# Designing a minibinder against FlgB

The target was the flagellar basal body rod protein FlgB from Pandoraea.

Target sequence: MSSIFETATVQEIASALDRAVLRQQVGAANIANANVGGYIAKQVTFDAHMTAMGVSAQRSSARGALPAGVTVRDRLDNDGLPQPVQLDQEVAELSQNSLNFQALTKALGKQFAMLAVAVADGKR

Starting binder: MDIRDIIIRTLQSGIALLTAFINLSKDDEKLKPKEPKVKDVFDKVKKNIDDVKSPDGDPDSEEGFESIVDNIDASSELAKDIEKALS

All structures and binding effects described here were computed, not measured.

## I72L and K80V

With I72L and K80V, both in the binder's third helix, the design ranked worse than the start. Ile72 had rested against the target's Phe101, Gln102 and Thr105, whereas leucine, which branches farther from the backbone, reached only Phe101. Val80 settled against the target's Leu99, which lysine had only grazed. The starting design remained the template.

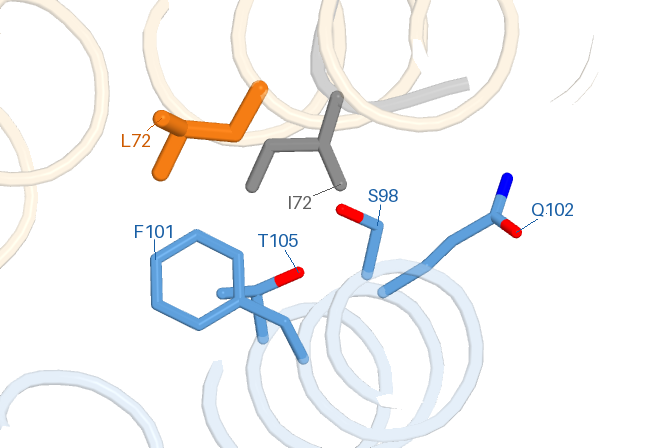
I72L beside FlgB's Phe101, Gln102 and Thr105, with the old side chain gray, the new one orange and target residues blue. In every panel, a dashed line is a polar contact in that particular model; some don't hold up in repeat predictions, and the text doesn't count them.

## R9M and S13D

Predicted affinity decreased sharply with R9M and S13D, in the first helix. Arg9 had formed a salt bridge with the target's Asp18, and Ser13 a hydrogen bond with its Gln24. No reliable pose emerged, perhaps because methionine cannot pair with an acid and aspartate is costly to bury.

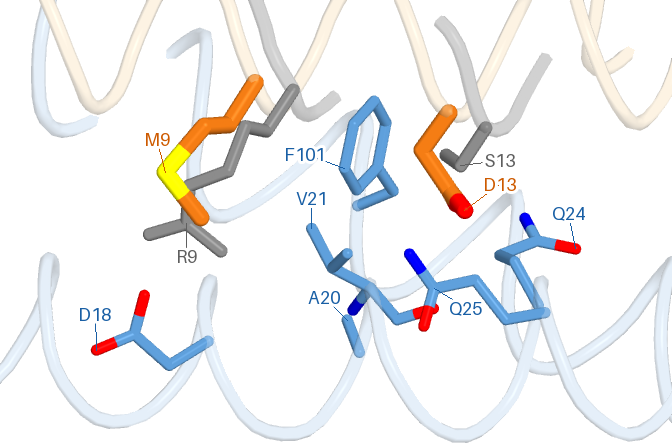
R9M and S13D with the target's Asp18, Val21 and Gln24.

## I6L and D60R

I6L with D60R gave a better predicted binder, which became the template. Leu6 lay against the target's Ala14, Leu17 and Asp18, where isoleucine had made little contact. In a binder loop, Arg60 reached the target's Phe112, which the shorter aspartate had not. Either gain may have helped.

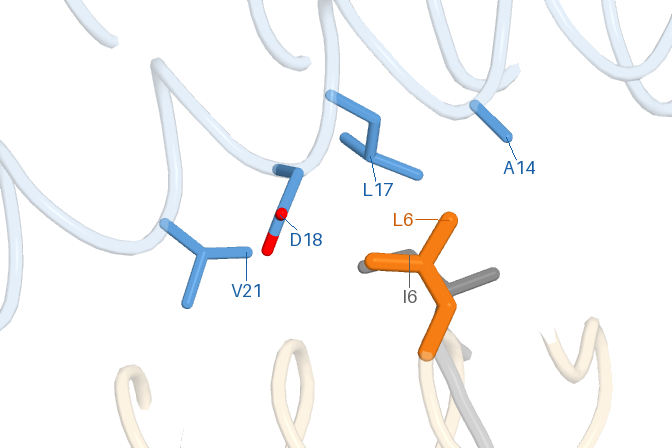
I6L next to the target's Ala14, Leu17 and Asp18.

## L24F and E83A

The design carrying L24F and E83A ranked far worse and could not be placed with confidence. Leu24 had fitted against the target's Ile31 and Leu87, where a ring may be too bulky. Alanine also could not keep Glu83's hydrogen bond to the target's Ser95.

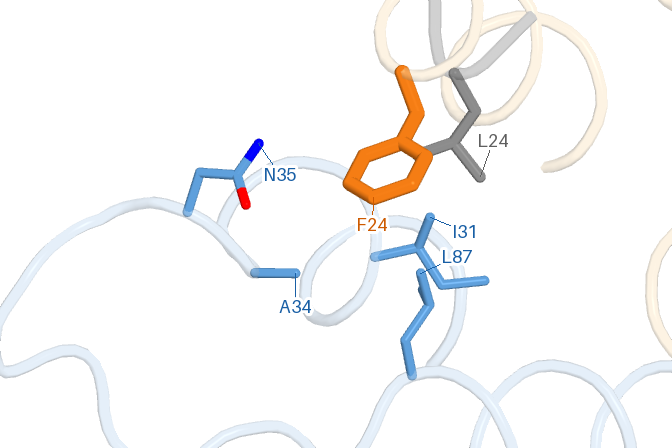
L24F near the target's Ile31 and Leu87.

## L17R and L24M

L17R and L24M made a much poorer predicted binder, with no dependable pose. The binder's Leu17 had sat against the target's Gln24, Ala28 and Leu94, probably an awkward place to bury a charge. Methionine's separate effect was unknown.

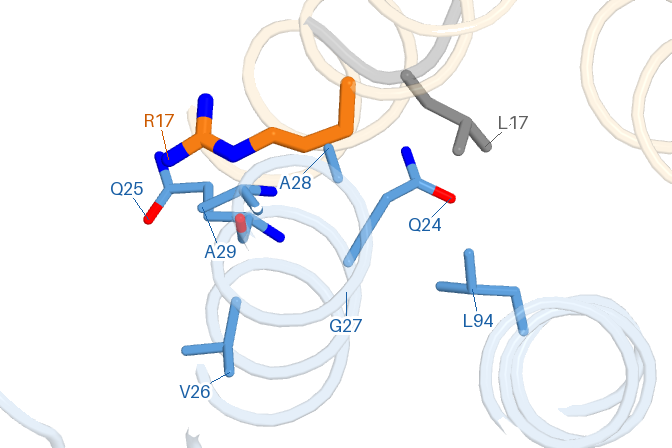
L17R laid onto the earlier pose, among the target's Gln24, Ala28 and Leu94.

## M1D and S54D

After M1D and S54D, predicted affinity decreased steeply. Met1 had covered the target's Ala14 and Asp18, but Asp1 found no stable partner, possibly repelled by Asp18. Binder position 54 had no steady contact before or after, while Ser13 lost its hydrogen bond to the target's Gln24.

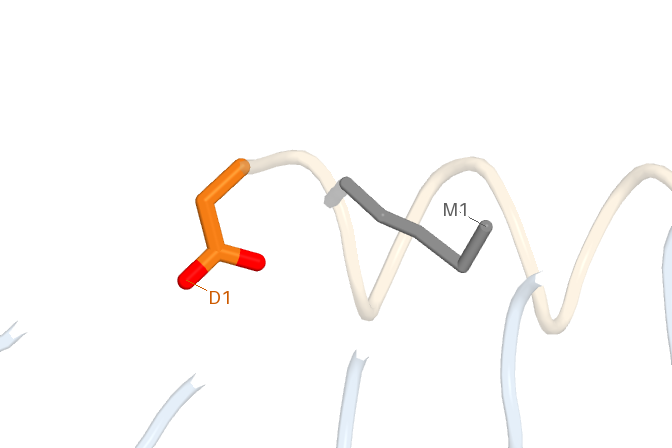
M1D, with the old binder laid onto the new pose and no target residue close enough to draw.

## M1H and A16W

Combining M1H with A16W produced a design that ranked far worse. His1 kept the target's Ala14 but lost Asp18, and Trp16, despite its size, only brushed the target's Gln25 and Ala28. Ser13's hydrogen bond to FlgB disappeared again, suggesting that the first helix sat less well.

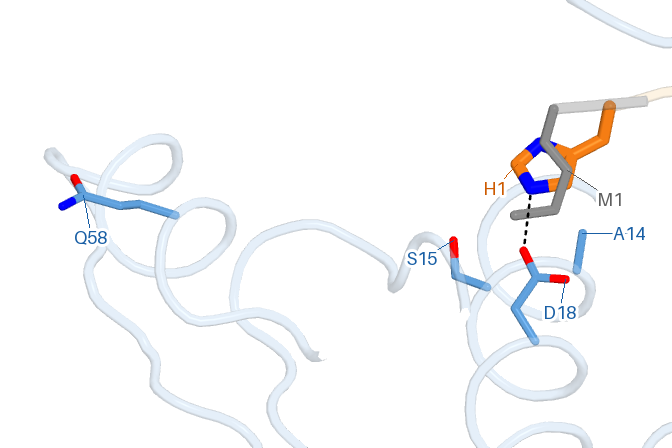
M1H beside the target's Ala14 and Asp18.

## A20F and D73E

A20F plus D73E was a far poorer predicted binder, and its pose was uncertain. The binder's Ala20 had lain against the target's Ile31, perhaps leaving no room for a ring. Glu73 kept the charge but lengthened a side chain already touching the target's Gln102.

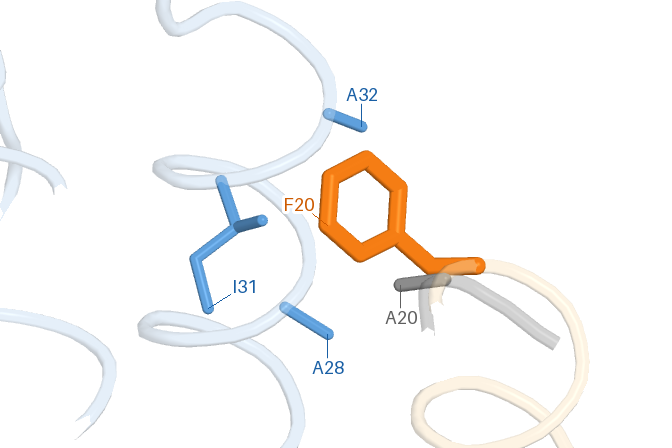
A20F facing the target's Ala28, Ile31 and Ala32.

## T10L, A20M and S76N

Predicted affinity decreased greatly with T10L, A20M and S76N, and no trustworthy complex resulted. All three enlarged small interface residues: Thr10 against the target's Phe101, Ala20 against its Ile31, and Ser76 against its Ser98 and Gln102. Crowding was plausible, though it could not be traced to one position.

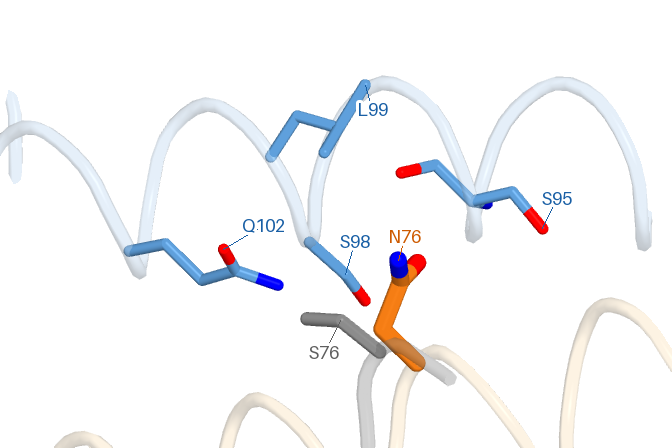
S76N near the target's Ser98 and Gln102.

## R9Y, F21L and L86F

With R9Y, F21L and L86F, the design ranked far worse and lacked a credible pose. Tyrosine could not replace Arg9's salt bridge to the target's Asp18. Phe21 had only skimmed FlgB, so leucine may have mattered more to the binder's own core. Phe86 added bulk where leucine had met the target's Leu87 and Val91.

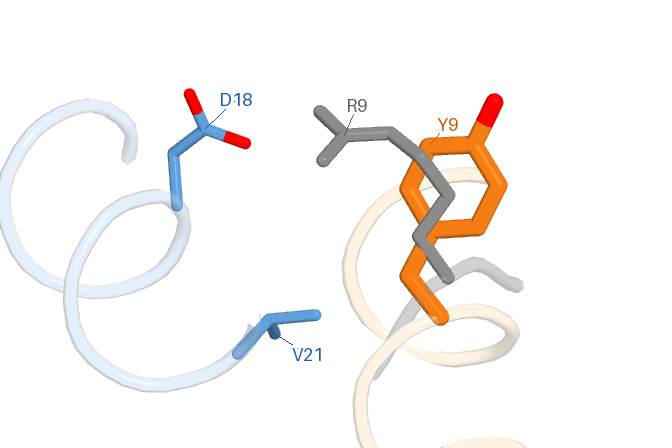
R9Y with the target's Asp18 and Val21.

## G14H, N23K and D27E

Predicted affinity increased with G14H, N23K and D27E, all in the first helix. Where glycine had offered almost nothing, His14 hydrogen-bonded to the target's Gln24 and lay against its Phe101. Lys23 bonded to the backbone of the target's Ala32, and Glu27 to its Asn35. Their shorter predecessors had made no steady contact, so extra reach probably helped. All three changes entered the template.

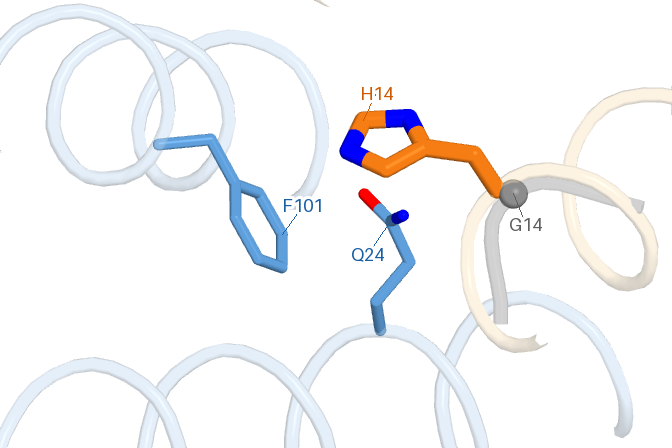
G14H beside the target's Gln24 and Phe101.

## I7V and F65Y

I7V and F65Y left the ranking about the same. The shorter Val7 lost the target's Phe112. Tyr65 gained a hydrogen bond to the backbone of the target's Thr105 but gave up its Leu108. Gains and losses may have cancelled, and the template was unchanged.

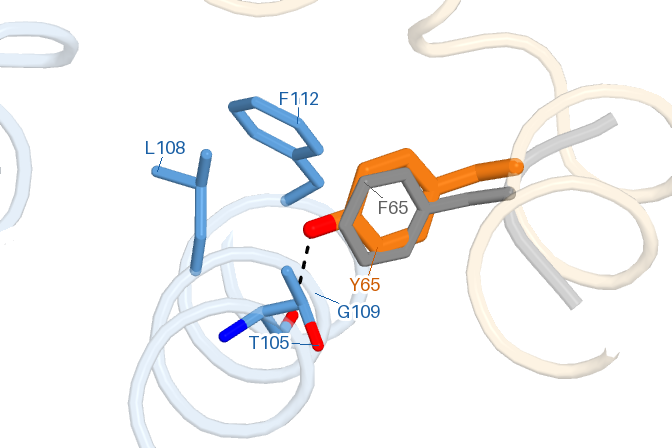
F65Y among the target's Thr105, Leu108, Gly109 and Phe112.

## A20P and D73K

A20P together with D73K yielded a much poorer predicted binder. Pro20 still touched the target's Ile31, but proline tends to distort a helix. Asp73 had hydrogen-bonded to the target's Gln102 and formed a salt bridge with its Lys106. Lys73 lost both and brought like charges together.

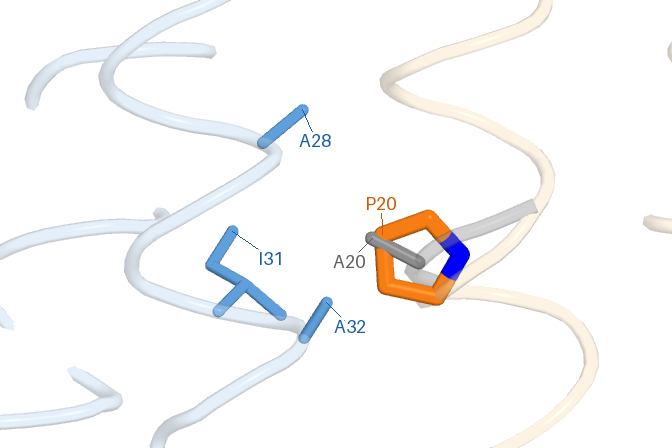
A20P near the target's Ala28, Ile31 and Ala32.

## I3Q and S13L

The design with I3Q and S13L ranked far worse. Gln3 kept isoleucine's contact with the target's Phe112. Leu13 touched more of FlgB than serine had, but could not make the side-chain hydrogen bond to its Gln24. The binder shifted and His14 also lost that glutamine, suggesting that leucine was too large here.

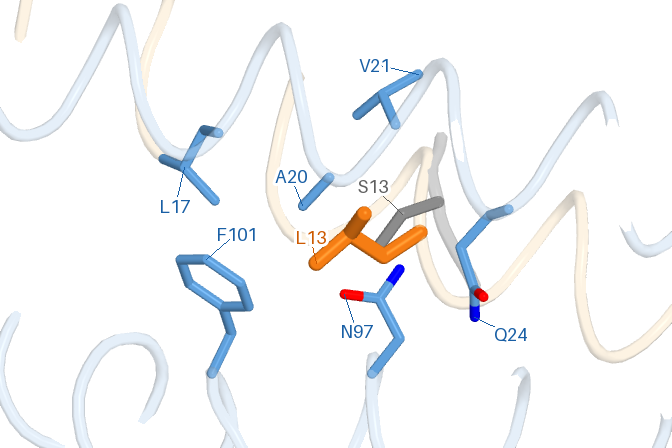
S13L with the old binder laid onto the new pose, near the target's Ala20, Val21, Gln24 and Phe101.

## R9Q, L24V and E83K

R9Q, L24V and E83K decreased predicted affinity by a wide margin. Neutral Gln9 lost the salt bridge to the target's Asp18, the smaller Val24 kept its Ile31 but not its Leu87, and Lys83 lost the hydrogen bond to its Ser95. Any of these could have contributed.

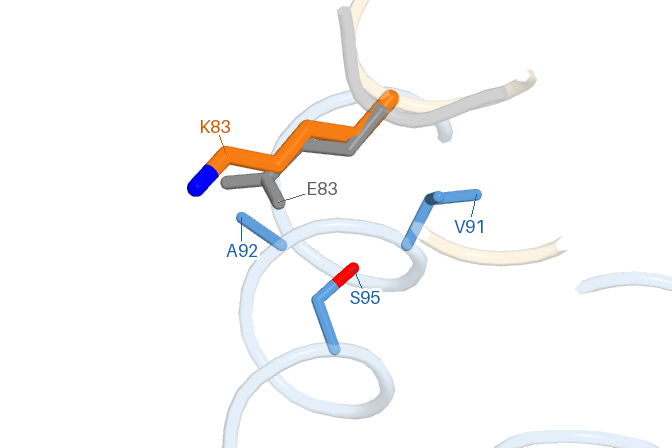
E83K beside the target's Ala92 and Ser95.

## E27K, F65K and S76R

A far poorer predicted binder came from E27K, F65K and S76R. Lys27 gave up the hydrogen bond to the target's Asn35. Phe65 had spanned the target's Thr105, Leu108, Gly109 and Phe112, but lysine met only Gly109, probably a poor match for this largely nonpolar patch. Arg76 gained a hydrogen bond to the target's Gln102, which did not rescue the design.

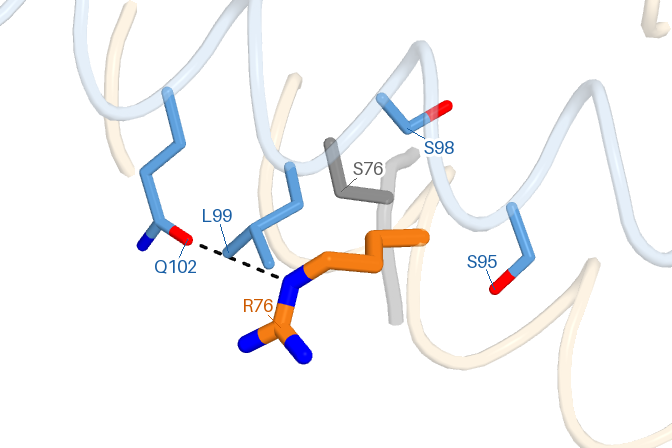
S76R with the target's Ser98, Leu99 and Gln102.

## L24I and S76F

With L24I and S76F, the design ranked better and became the template. Ile24 kept leucine's contacts with the target's Ile31 and Leu87. Phe76 retained the target's Ser98 and Gln102 and extended to its Gln24 and Phe101. The ring plausibly filled space that serine had left open, although neither change was tested alone.

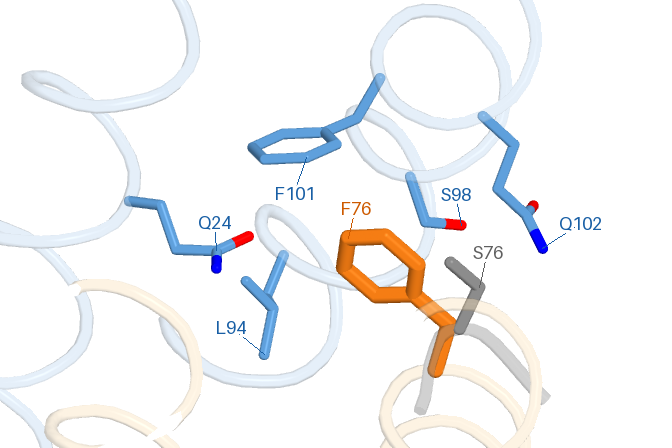
S76F among the target's Gln24, Ser98, Phe101 and Gln102.

## What FlgB wants from a binder

The best design combined I6L, G14H, N23K, L24I, D27E, D60R and S76F. It ranked far better than the start, with a confidently predicted interface.

Final binder: MDIRDLIIRTLQSHIALLTAFIKISKEDEKLKPKEPKVKDVFDKVKKNIDDVKSPDGDPRSEEGFESIVDNIDASFELAKDIEKALS

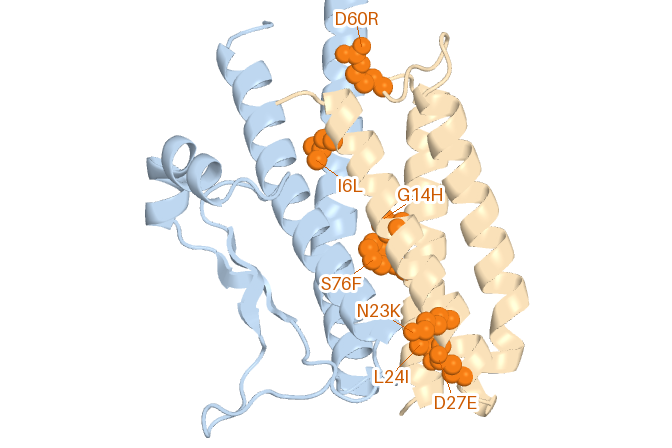
The final complex, with the target pale blue, the binder pale orange and side chains that differ from the start as orange spheres.

The predictions favored nonpolar side chains along the binder's first and third helices: Met1 and Leu6 by the target's Ala14, Leu17 and Leu86 by its Leu94 and Val91 respectively, and leucine or isoleucine at position 24 by its Ile31 and Leu87. Aromatic rings suited binder position 65, against the target's Phe112, and position 76, against its Phe101. The binder's Arg60 also covered Phe112.

They also favored matched polar partners: binder Arg9 for the target's Asp18, Ser13 and His14 for its Gln24, Lys23 for its Ala32 backbone, Glu27 for its Asn35, Asp73 for its Gln102 and Lys106, and Glu83 for its Ser95.

Because changes came in groups, individual causes remain inferences. Still, the predictions argued against enlarging the binder's Ser13 or Ala20, putting proline in the first helix, placing charge at positions 1, 17 or 65, removing Arg9, or reversing the charges at 27, 73 and 83.